# Substitutions in a minibinder against a Sphingomonas peptidase A2 domain-containing protein

The binder covers an exposed β-strand edge on its target, a peptidase A2 domain-containing protein from Sphingomonas, along with the loop leading into that strand and a patch beside a nearby helix. This surface offers backbone hydrogen bonds, hydrophobic side chains and a few charges. All structures and binding effects here are computed estimates that await experimental confirmation.

Target sequence: MPLIEWSHNRQRLVLPIVVMAPLRAANPNLSMRTMGLIDTGPTGTGIRADVAEALELRAKGQRRVHTANGMMMAAEYLVRIGFVCGDYRDPDFVADRHQPYVLDKQYTGFALQKGVRLPLLIGMDILGEADLSLYRDGDARLHLY

Starting minibinder, 84 residues: MSLAEKIIKKAIELLKKNGKDKELIEELEKAAEKGDAKVQIDLFGDKLTIYVFFKYEGKKKELKVAIYSDGEPTMSNIQKLLEN

Predicted complex (target, then binder):
Amino acid sequence: MPLIEWSHNRQRLVLPIVVMAPLRAANPNLSMRTMGLIDTGPTGTGIRADVAEALELRAKGQRRVHTANGMMMAAEYLVRIGFVCGDYRDPDFVADRHQPYVLDKQYTGFALQKGVRLPLLIGMDILGEADLSLYRDGDARLHLY
Amino acid sequence: MSLAEKIIKKAIELLKKNGKDKELIEELEKAAEKGDAKVQIDLFGDKLTIYVFFKYEGKKKELKVAIYSDGEPTMSNIQKLLEN
Repeated sequence: MPLIEWSHNRQRLVLPIVVMAPLRAANPNLSMRTMGLIDTGPTGTGIRADVAEALELRAKGQRRVHTANGMMMAAEYLVRIGFVCGDYRDPDFVADRHQPYVLDKQYTGFALQKGVRLPLLIGMDILGEADLSLYRDGDARLHLY
Repeated sequence: MSLAEKIIKKAIELLKKNGKDKELIEELEKAAEKGDAKVQIDLFGDKLTIYVFFKYEGKKKELKVAIYSDGEPTMSNIQKLLEN
């Protein structure tokens, strides 16, 4: 069952995320596991440039973004996204022993601006296809389909 | 040559330089030749860890071989991960 349970404790929603190149890319055997911000604000998923470079992703396009210095171009990359499902509150859970649940779709991620602390931003393009629950006792659930 | 291939070749070079685990090196070389070796990069904060996974042909086993910290593999780190 593709379910993730963790404690948010009124902090930023951060989970380990696995990012992989597209199946037909030059590096299908290369993946990166890092921390991603679960963010319902943006409509798209963001990828810091060092992640894209480490995976040797080829830009499939660009999009314009508004910055304090005017319009800037952000690269777009096709990626696969995976989550390590399980109950992170369980002391017996070892995320390293579980294969990621890889989402069926491939996503167009956009390059995050230089200087962002978290390498990945998981937006509504992904979250809108899931059930996200935040409980006042500090628990969180993400159910993937 | 892809980054995954460069990482695997570096791991093999360092294992050979240390003169240990000859059977392990041969199995990794076989897996790399077949395209059956996988590379995972863990990036948490400013810590970078690189793992190489491969299967043993004939009998399907998955072994972890980590190239620990700062991108430089060591025999101790690789041997430790193989014990898992």

The binder's first strand pairs with the target edge: V39 makes backbone hydrogen bonds with target N29 and S31, I41 with target S31 and R33, and L43 with target R33 and T34. Among the side chains, I41 rests against target L30 and M32, D42 forms a salt bridge with target R33, and F44 lies across target R33, T34 and M35. Near the binder's N-terminus, S2 hydrogen-bonds to target N27 and L3 meets target L30 and E56.

Each mutant is built on the current lead, the best design so far, which at first is the starting design.

## I41V+D42Y+L43N

The predicted interface for I41V+D42Y+L43N is far worse than that of the current lead. The mutant has no reliable bound arrangement, so its contacts cannot be read. It shortens the side chain facing target L30 and M32, removes the charge paired with target R33 and puts asparagine, a poor strand former, at position 43. Any of these could contribute, and none is kept.

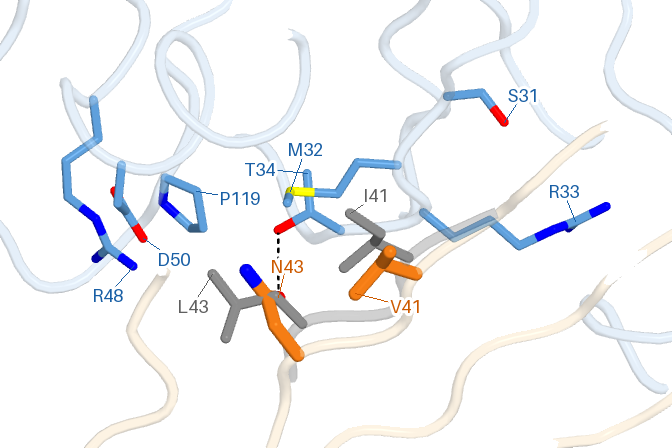
I41V and L43N near target M32, R33 and T34, with old side chains in gray, new ones in orange and target residues in blue. Only one of the repeated predictions is pictured each time, with dashes for its possible hydrogen bonds; only those that persist from model to model count as bonds in the text.

## P73V

In our computational screen, P73V is predicted to weaken binding. Neither residue makes a lasting contact with the target from this binder loop, so contacts do not explain the result. Proline restricts the backbone and may help hold the loop in shape. P73 stays.

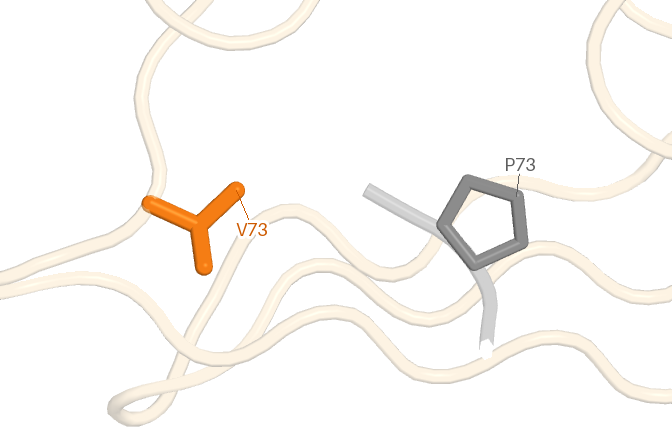
P73V, with the old binder laid onto the new pose and no target residue close enough to draw.

## D42W

Engineered into the current lead, D42W is expected to leave binding about the same. Tryptophan gives up the salt bridge to target R33 and instead lies against target R33 and D96. Binder Q40 gains a hydrogen bond to target S31, and binder L43 reaches target M32 and P119. These additions may offset the lost charge pair, but with no net gain the lead keeps D42.

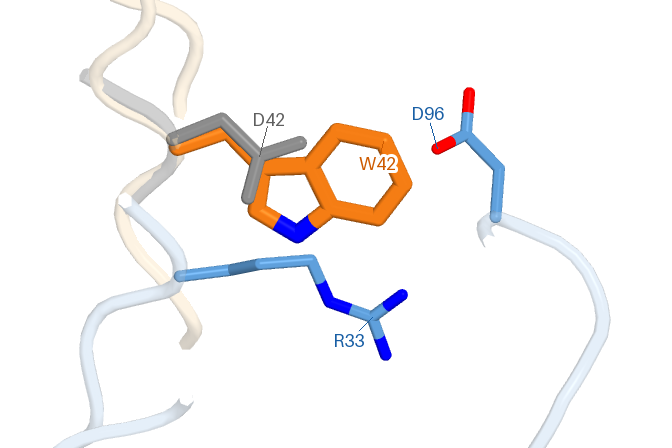
D42W beside target R33 and D96.

## L3F+V39T+D42R

The modelled interface for L3F+V39T+D42R falls far below that of the current lead, and no dependable complex emerges. Arginine puts a positive charge where aspartate pairs with target R33, which suggests repulsion. The two binder residues touching target L30 also change, one becoming bulkier and the other more polar. The effects cannot be separated, and the set is dropped.

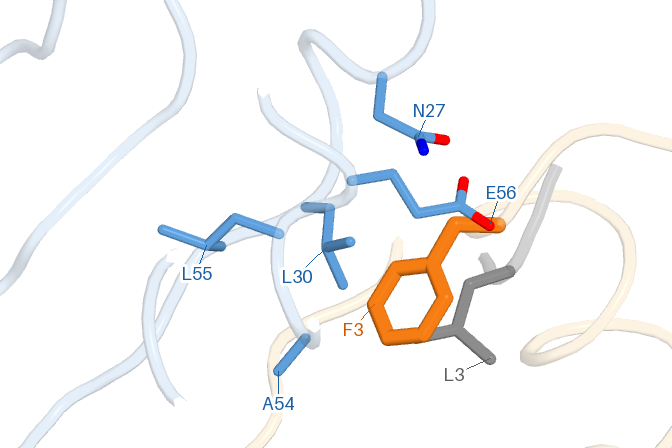
L3F, laid onto the earlier design's pose, near target N27, L30 and E56.

## L3Y+I41V+L43I

The screen predicts that L3Y+I41V+L43I weakens binding sharply. This mutant cannot be placed on the target with confidence. Valine and isoleucine both suit a strand, so a plausible cause is disturbed packing around target L30, which binder L3 and I41 both touch in the lead. The lead is unchanged.

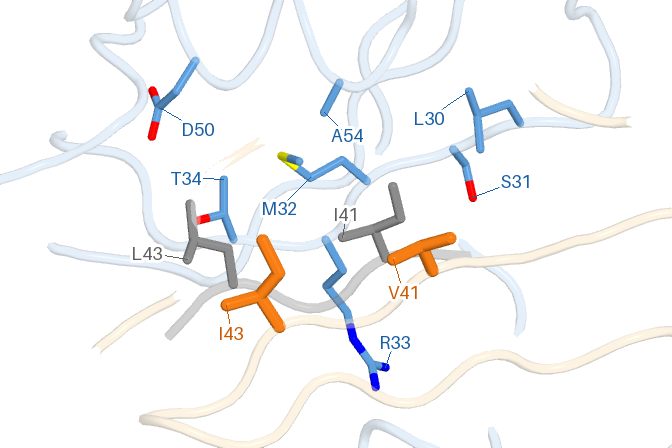
L43I and I41V, laid onto the earlier design's pose, near target L30, M32 and T34.

## L28I+V39I+I41V

Built into the current lead, L28I+V39I+I41V is predicted to loosen binding greatly, leaving the binder's position uncertain. Binder L28 sits in the second helix without a stable target contact, while V39 and I41 share target L30. Each substitution is conservative, but together they may reshape that hydrophobic surface or the core behind it. None is carried forward.

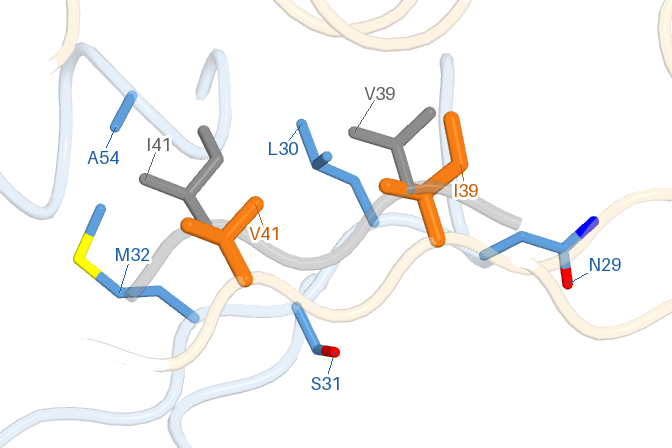
I41V and V39I near target N29, L30, S31 and M32.

## K38T+L43K+Y68F

The predicted interface for K38T+L43K+Y68F is far better than that of the current lead. T38 touches target N29 as the lysine does, and position 68, in the binder's third strand, still has no persistent target contact. K43 keeps the backbone bonds to target R33 and T34 and adds packing against target M32. Binder K60 also reaches target Q99.

Lysine may suit position 43 because its long hydrocarbon stem can cover methionine while its charged tip stays solvated, although this mutant does not isolate that effect. All three substitutions enter the lead.

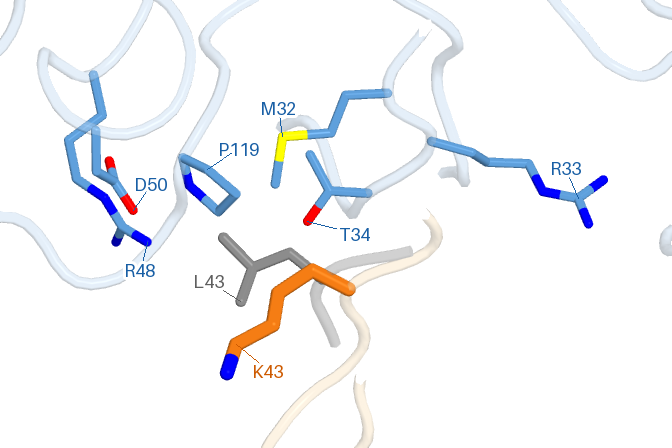
L43K with target M32, R33, T34 and D50.

## S2P

In the screen, S2P is predicted to strengthen binding. Serine's hydrogen bond to target N27 gives way to proline packing against target A26, and binder K60 loses touch with target Q99. Proline often fits just ahead of a helix, so it may steady the binder's N-terminus while offering a nonpolar ring to the target alanine. This mutant becomes the current lead.

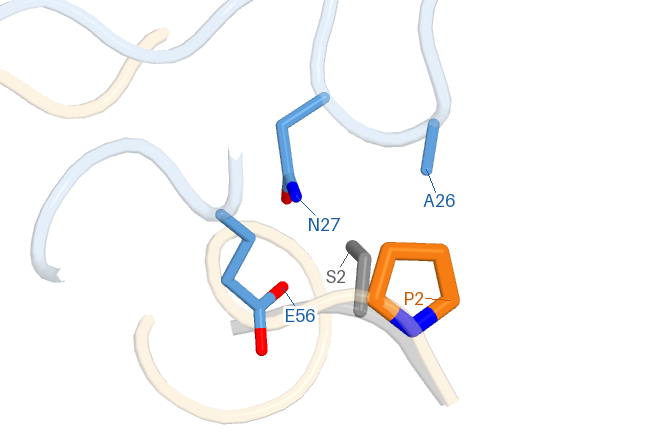
S2P beside target A26, N27 and E56.

## A4H+T38N+Q40L

Introduced into the current lead, A4H+T38N+Q40L is expected to loosen binding substantially. H4 keeps its backbone bond to target N27, adds another hydrogen bond there and presses against target N27, N29 and L30. N38 still meets target N29. Where Q40 only grazes the target strand, L40 contacts target S31, M32, R33 and R97.

Binder Y51 and F53 also engage target R97 and H98, but binder F44 loses target P16 and T34. Added bulk may shift the binder and lift the far end of its pairing strand. Despite the new contacts, the set is discarded.

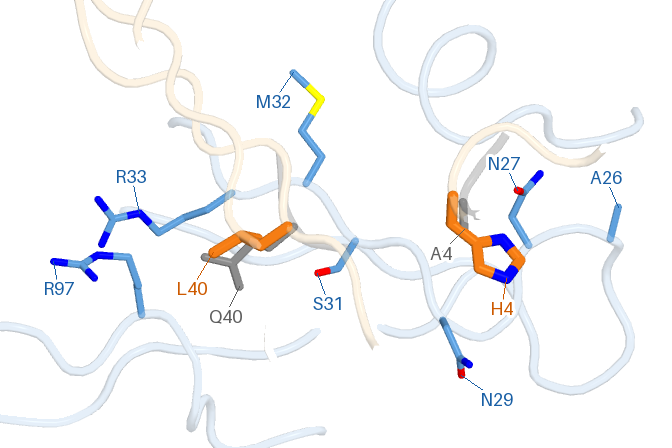
A4H and Q40L near target N27, N29, S31, R33 and R97.

## L3Y

The computed interface for L3Y is worse than that of the current lead. Leucine, at the start of the first helix, makes backbone hydrogen bonds to target N27 and E56 and sits against target L30 and E56. Tyrosine loses both the bond to target E56 and the contact with target L30. Its larger ring probably fits this corner less well, and L3 stays.

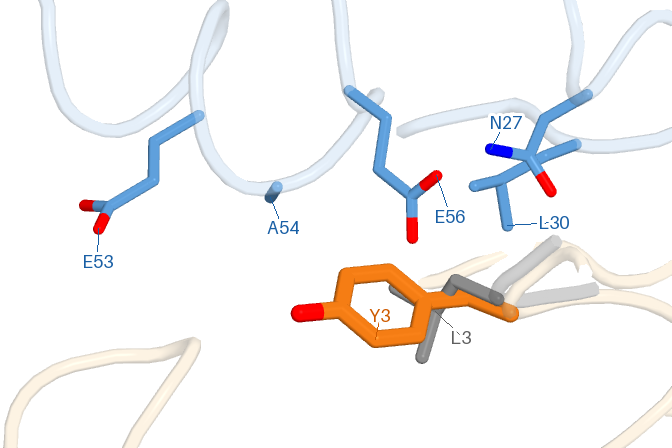
L3Y with target N27, L30 and E56.

## I41D

Our screen predicts much weaker binding for I41D, with no trustworthy bound pose. Isoleucine occupies the middle of the pairing strand, against target L30 and M32. Aspartate would bring a charge into that hydrophobic patch and is also a poor strand former, so it plausibly undermines both packing and backbone pairing. The lead keeps I41.

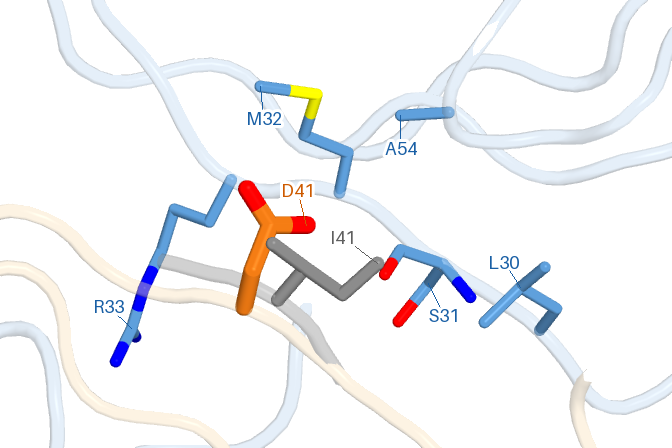
I41D, laid onto the earlier design's pose, near target L30, M32 and A54.

## L3T+A4K+K43W

Added to the current lead, L3T+A4K+K43W is predicted to loosen binding by a wide margin. T3 gains a hydrogen bond to target E56 but leaves target L30, and binder positions 3 and 4 both lose their backbone bonds to target N27. K4 instead leans on target N27 and N29.

W43 retains the strand contacts and extends to target D50, V51 and P119, while binder F53 and K60 meet target H98. The weakened N-terminal anchoring may outweigh this extra packing. The lead stands.

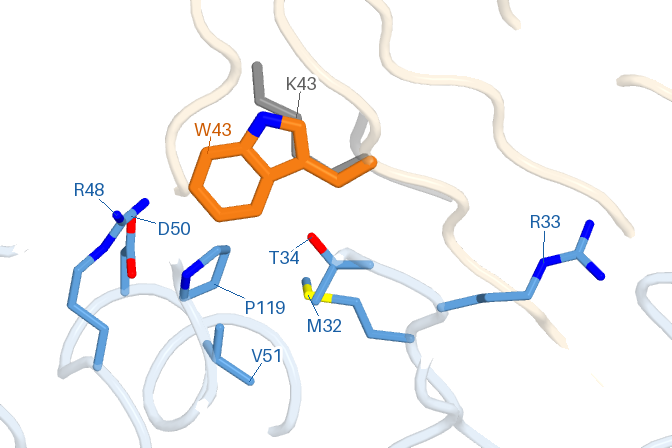
K43W with target M32, D50, V51 and P119.

## P2T+V39I+I41F

The predicted interface for P2T+V39I+I41F is much poorer than that of the current lead. T2 loses proline's contact with target A26 and only brushes target N27 and E56. I39 keeps valine's contacts, while F41 holds the backbone pairing but trades target L30 for A54.

Binder L3 also leaves target L30, and binder K43 leaves target M32 and sits near the like charge of target R48. The enlarged strand residues may seat the binder differently, though losing proline could matter too. Nothing is kept.

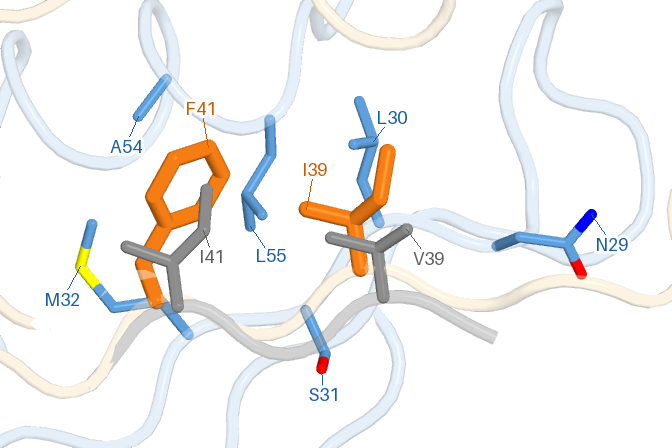
I41F and V39I near target L30, M32 and A54.

## T38E+F44M+M75F

In the screen, T38E+F44M+M75F is predicted to strengthen binding. E38 only skims target N29 and H98, whereas threonine rests on target N29. M44 covers the same target residues as the lead's phenylalanine: P16, R33, T34 and M35. In the third helix, F75 keeps target E53 but gives up target A54.

Binder I41 now reaches target A54 and binder A4 settles against target N27, although binder L3 loses target L30. Flexible methionine may let the strand seat better, but the credit belongs to the set, which becomes the current lead.

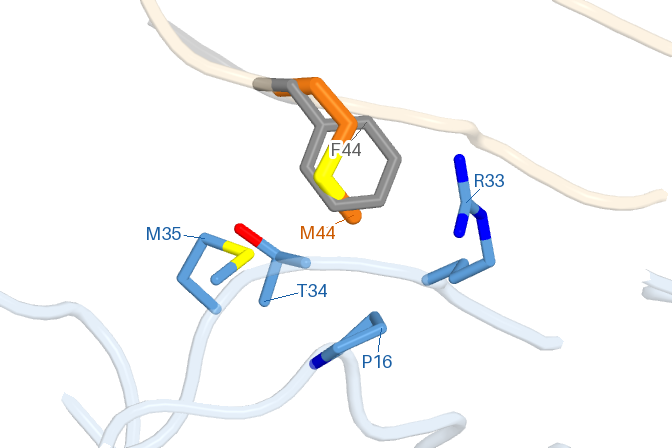
F44M against target P16, R33, T34 and M35.

## Q40S+K43L+M44F

Engineered into the current lead, Q40S+K43L+M44F is expected to loosen binding. Q40 hydrogen-bonds to target S31 and the backbone of target R97, whereas the shorter serine bonds to target R33. The other two substitutions restore starting residues: L43 loses target M32 and F44 loses target P16.

Binder I78 gains target A54, while binder A4 stops packing against target N27. Thinner contact along the strand may explain the decline, and the lead is retained.

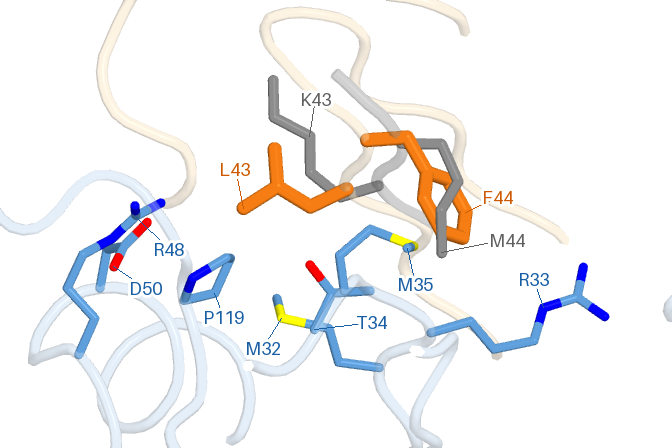
K43L and M44F along target M32, R33, T34 and M35.

## I41V

The modelled interface for I41V is worse than that of the current lead. Valine preserves the backbone pairing and the contact with target M32 but no longer reaches target L30 or A54. Binder A4 also loses its packing against target N27.

Isoleucine's extra carbon appears to fill this hydrophobic patch. That may account for part of the decline in the earlier combinations containing I41V, though they were built on a different lead. I41 stays.

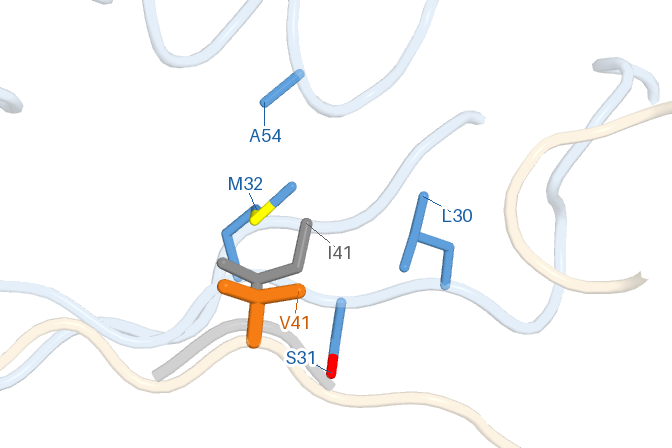
I41V with target L30, S31, M32 and A54.

## L24I+Q40E+M44F

The screen predicts a large loss of binding for L24I+Q40E+M44F. Position 24, in the second helix, has no regular target contact with either residue. E40 exchanges glutamine's hydrogen bonds for a salt bridge to target R33, while binder D42 loses its own, suggesting that the two acids compete for one arginine.

F44 again misses target P16, binder I41 loses target A54, and binder K43 comes close to the positive charge of target R48. The set is not adopted.

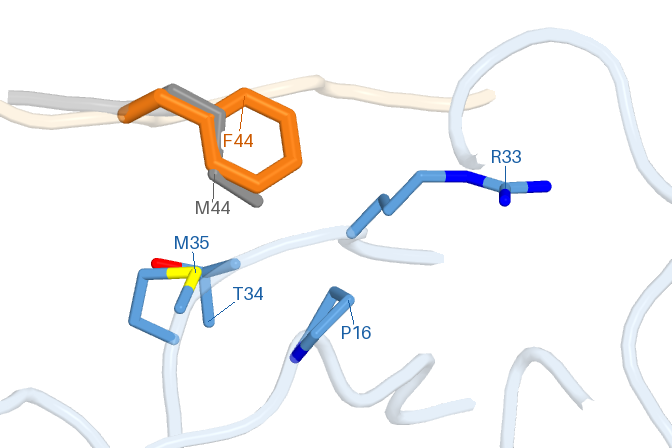
M44F beside target P16, R33, T34 and M35.

## V39T+K43L+M44T

Placed in the current lead, V39T+K43L+M44T is predicted to loosen binding severely. T39 keeps valine's contacts, though it brings a hydroxyl beside target L30. L43 still touches target M32 but loses the backbone bond to target T34. T44 gains a hydrogen bond to target R33 but falls short of target P16.

Binder I41 loses target A54, the loop bond to target N29 moves from binder A37 to G35, and binder Q40 and F53 gain packing against target R33 and R97, respectively. Small polar side chains may cover this surface poorly. The lead is unchanged.

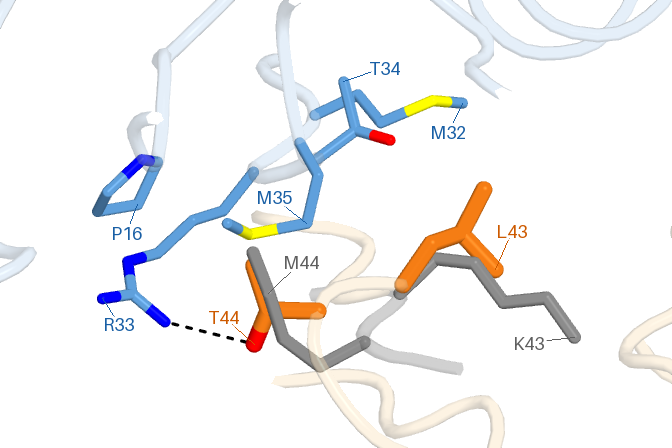
M44T and K43L near target P16, M32, R33 and T34.

## The final design

The best design overall is the lead formed by T38E+F44M+M75F. Relative to the start it carries S2P+K38E+L43K+F44M+Y68F+M75F. Its predicted binding is far better than that of the starting design, and its interface is modelled with confidence.

Final sequence: MPLAEKIIKKAIELLKKNGKDKELIEELEKAAEKGDAEVQIDKMGDKLTIYVFFKYEGKKKELKVAIFSDGEPTFSNIQKLLEN

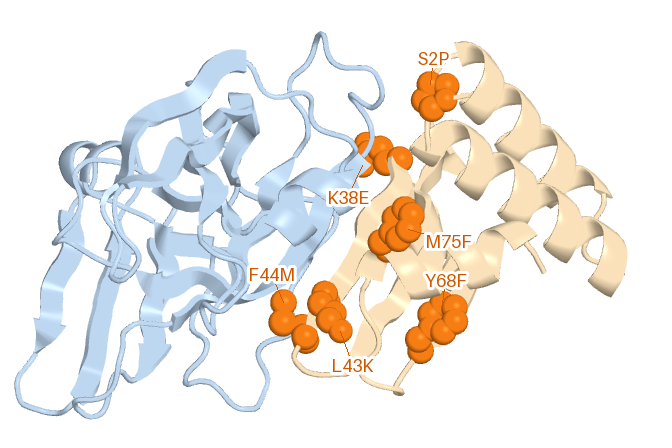
The whole final complex, with the target in pale blue, the binder in pale orange and side chains that differ from the start as orange spheres.

## What this target wants from a binder

The predictions favor a strand, binder positions 39 to 43, whose backbone pairs with target N29, S31 and R33. At its center they favor isoleucine at 41, against target L30, M32 and A54; valine is worse and aspartate far worse. Valine at 39, lysine at 43 and methionine at 44 complete the preferred packing, although the evidence for these comes only from combined substitutions.

Among the strand's polar contacts, neutral Q40 bridges target S31 and R97, leaving target R33 to binder D42. That salt bridge appears replaceable, since tryptophan at 42 does about as well in the starting design. Nearby, binder Y51 and E62 engage target R97, and binder F53 and K60 meet target H98, though none of these positions is varied. At the N-terminus, the predictions favor proline at 2 against target A26 and leucine at 3, with backbone bonds to target N27 and E56 intact.

The predictions disfavor a shorter or charged residue at 41, tyrosine at 3 and valine in place of P73. Combinations that place arginine at 42 or a second acid at 40 beside target R33 also fare poorly. Bulky side chains that add contacts are best avoided when they come at the cost of the existing strand packing or N-terminal hydrogen bonds.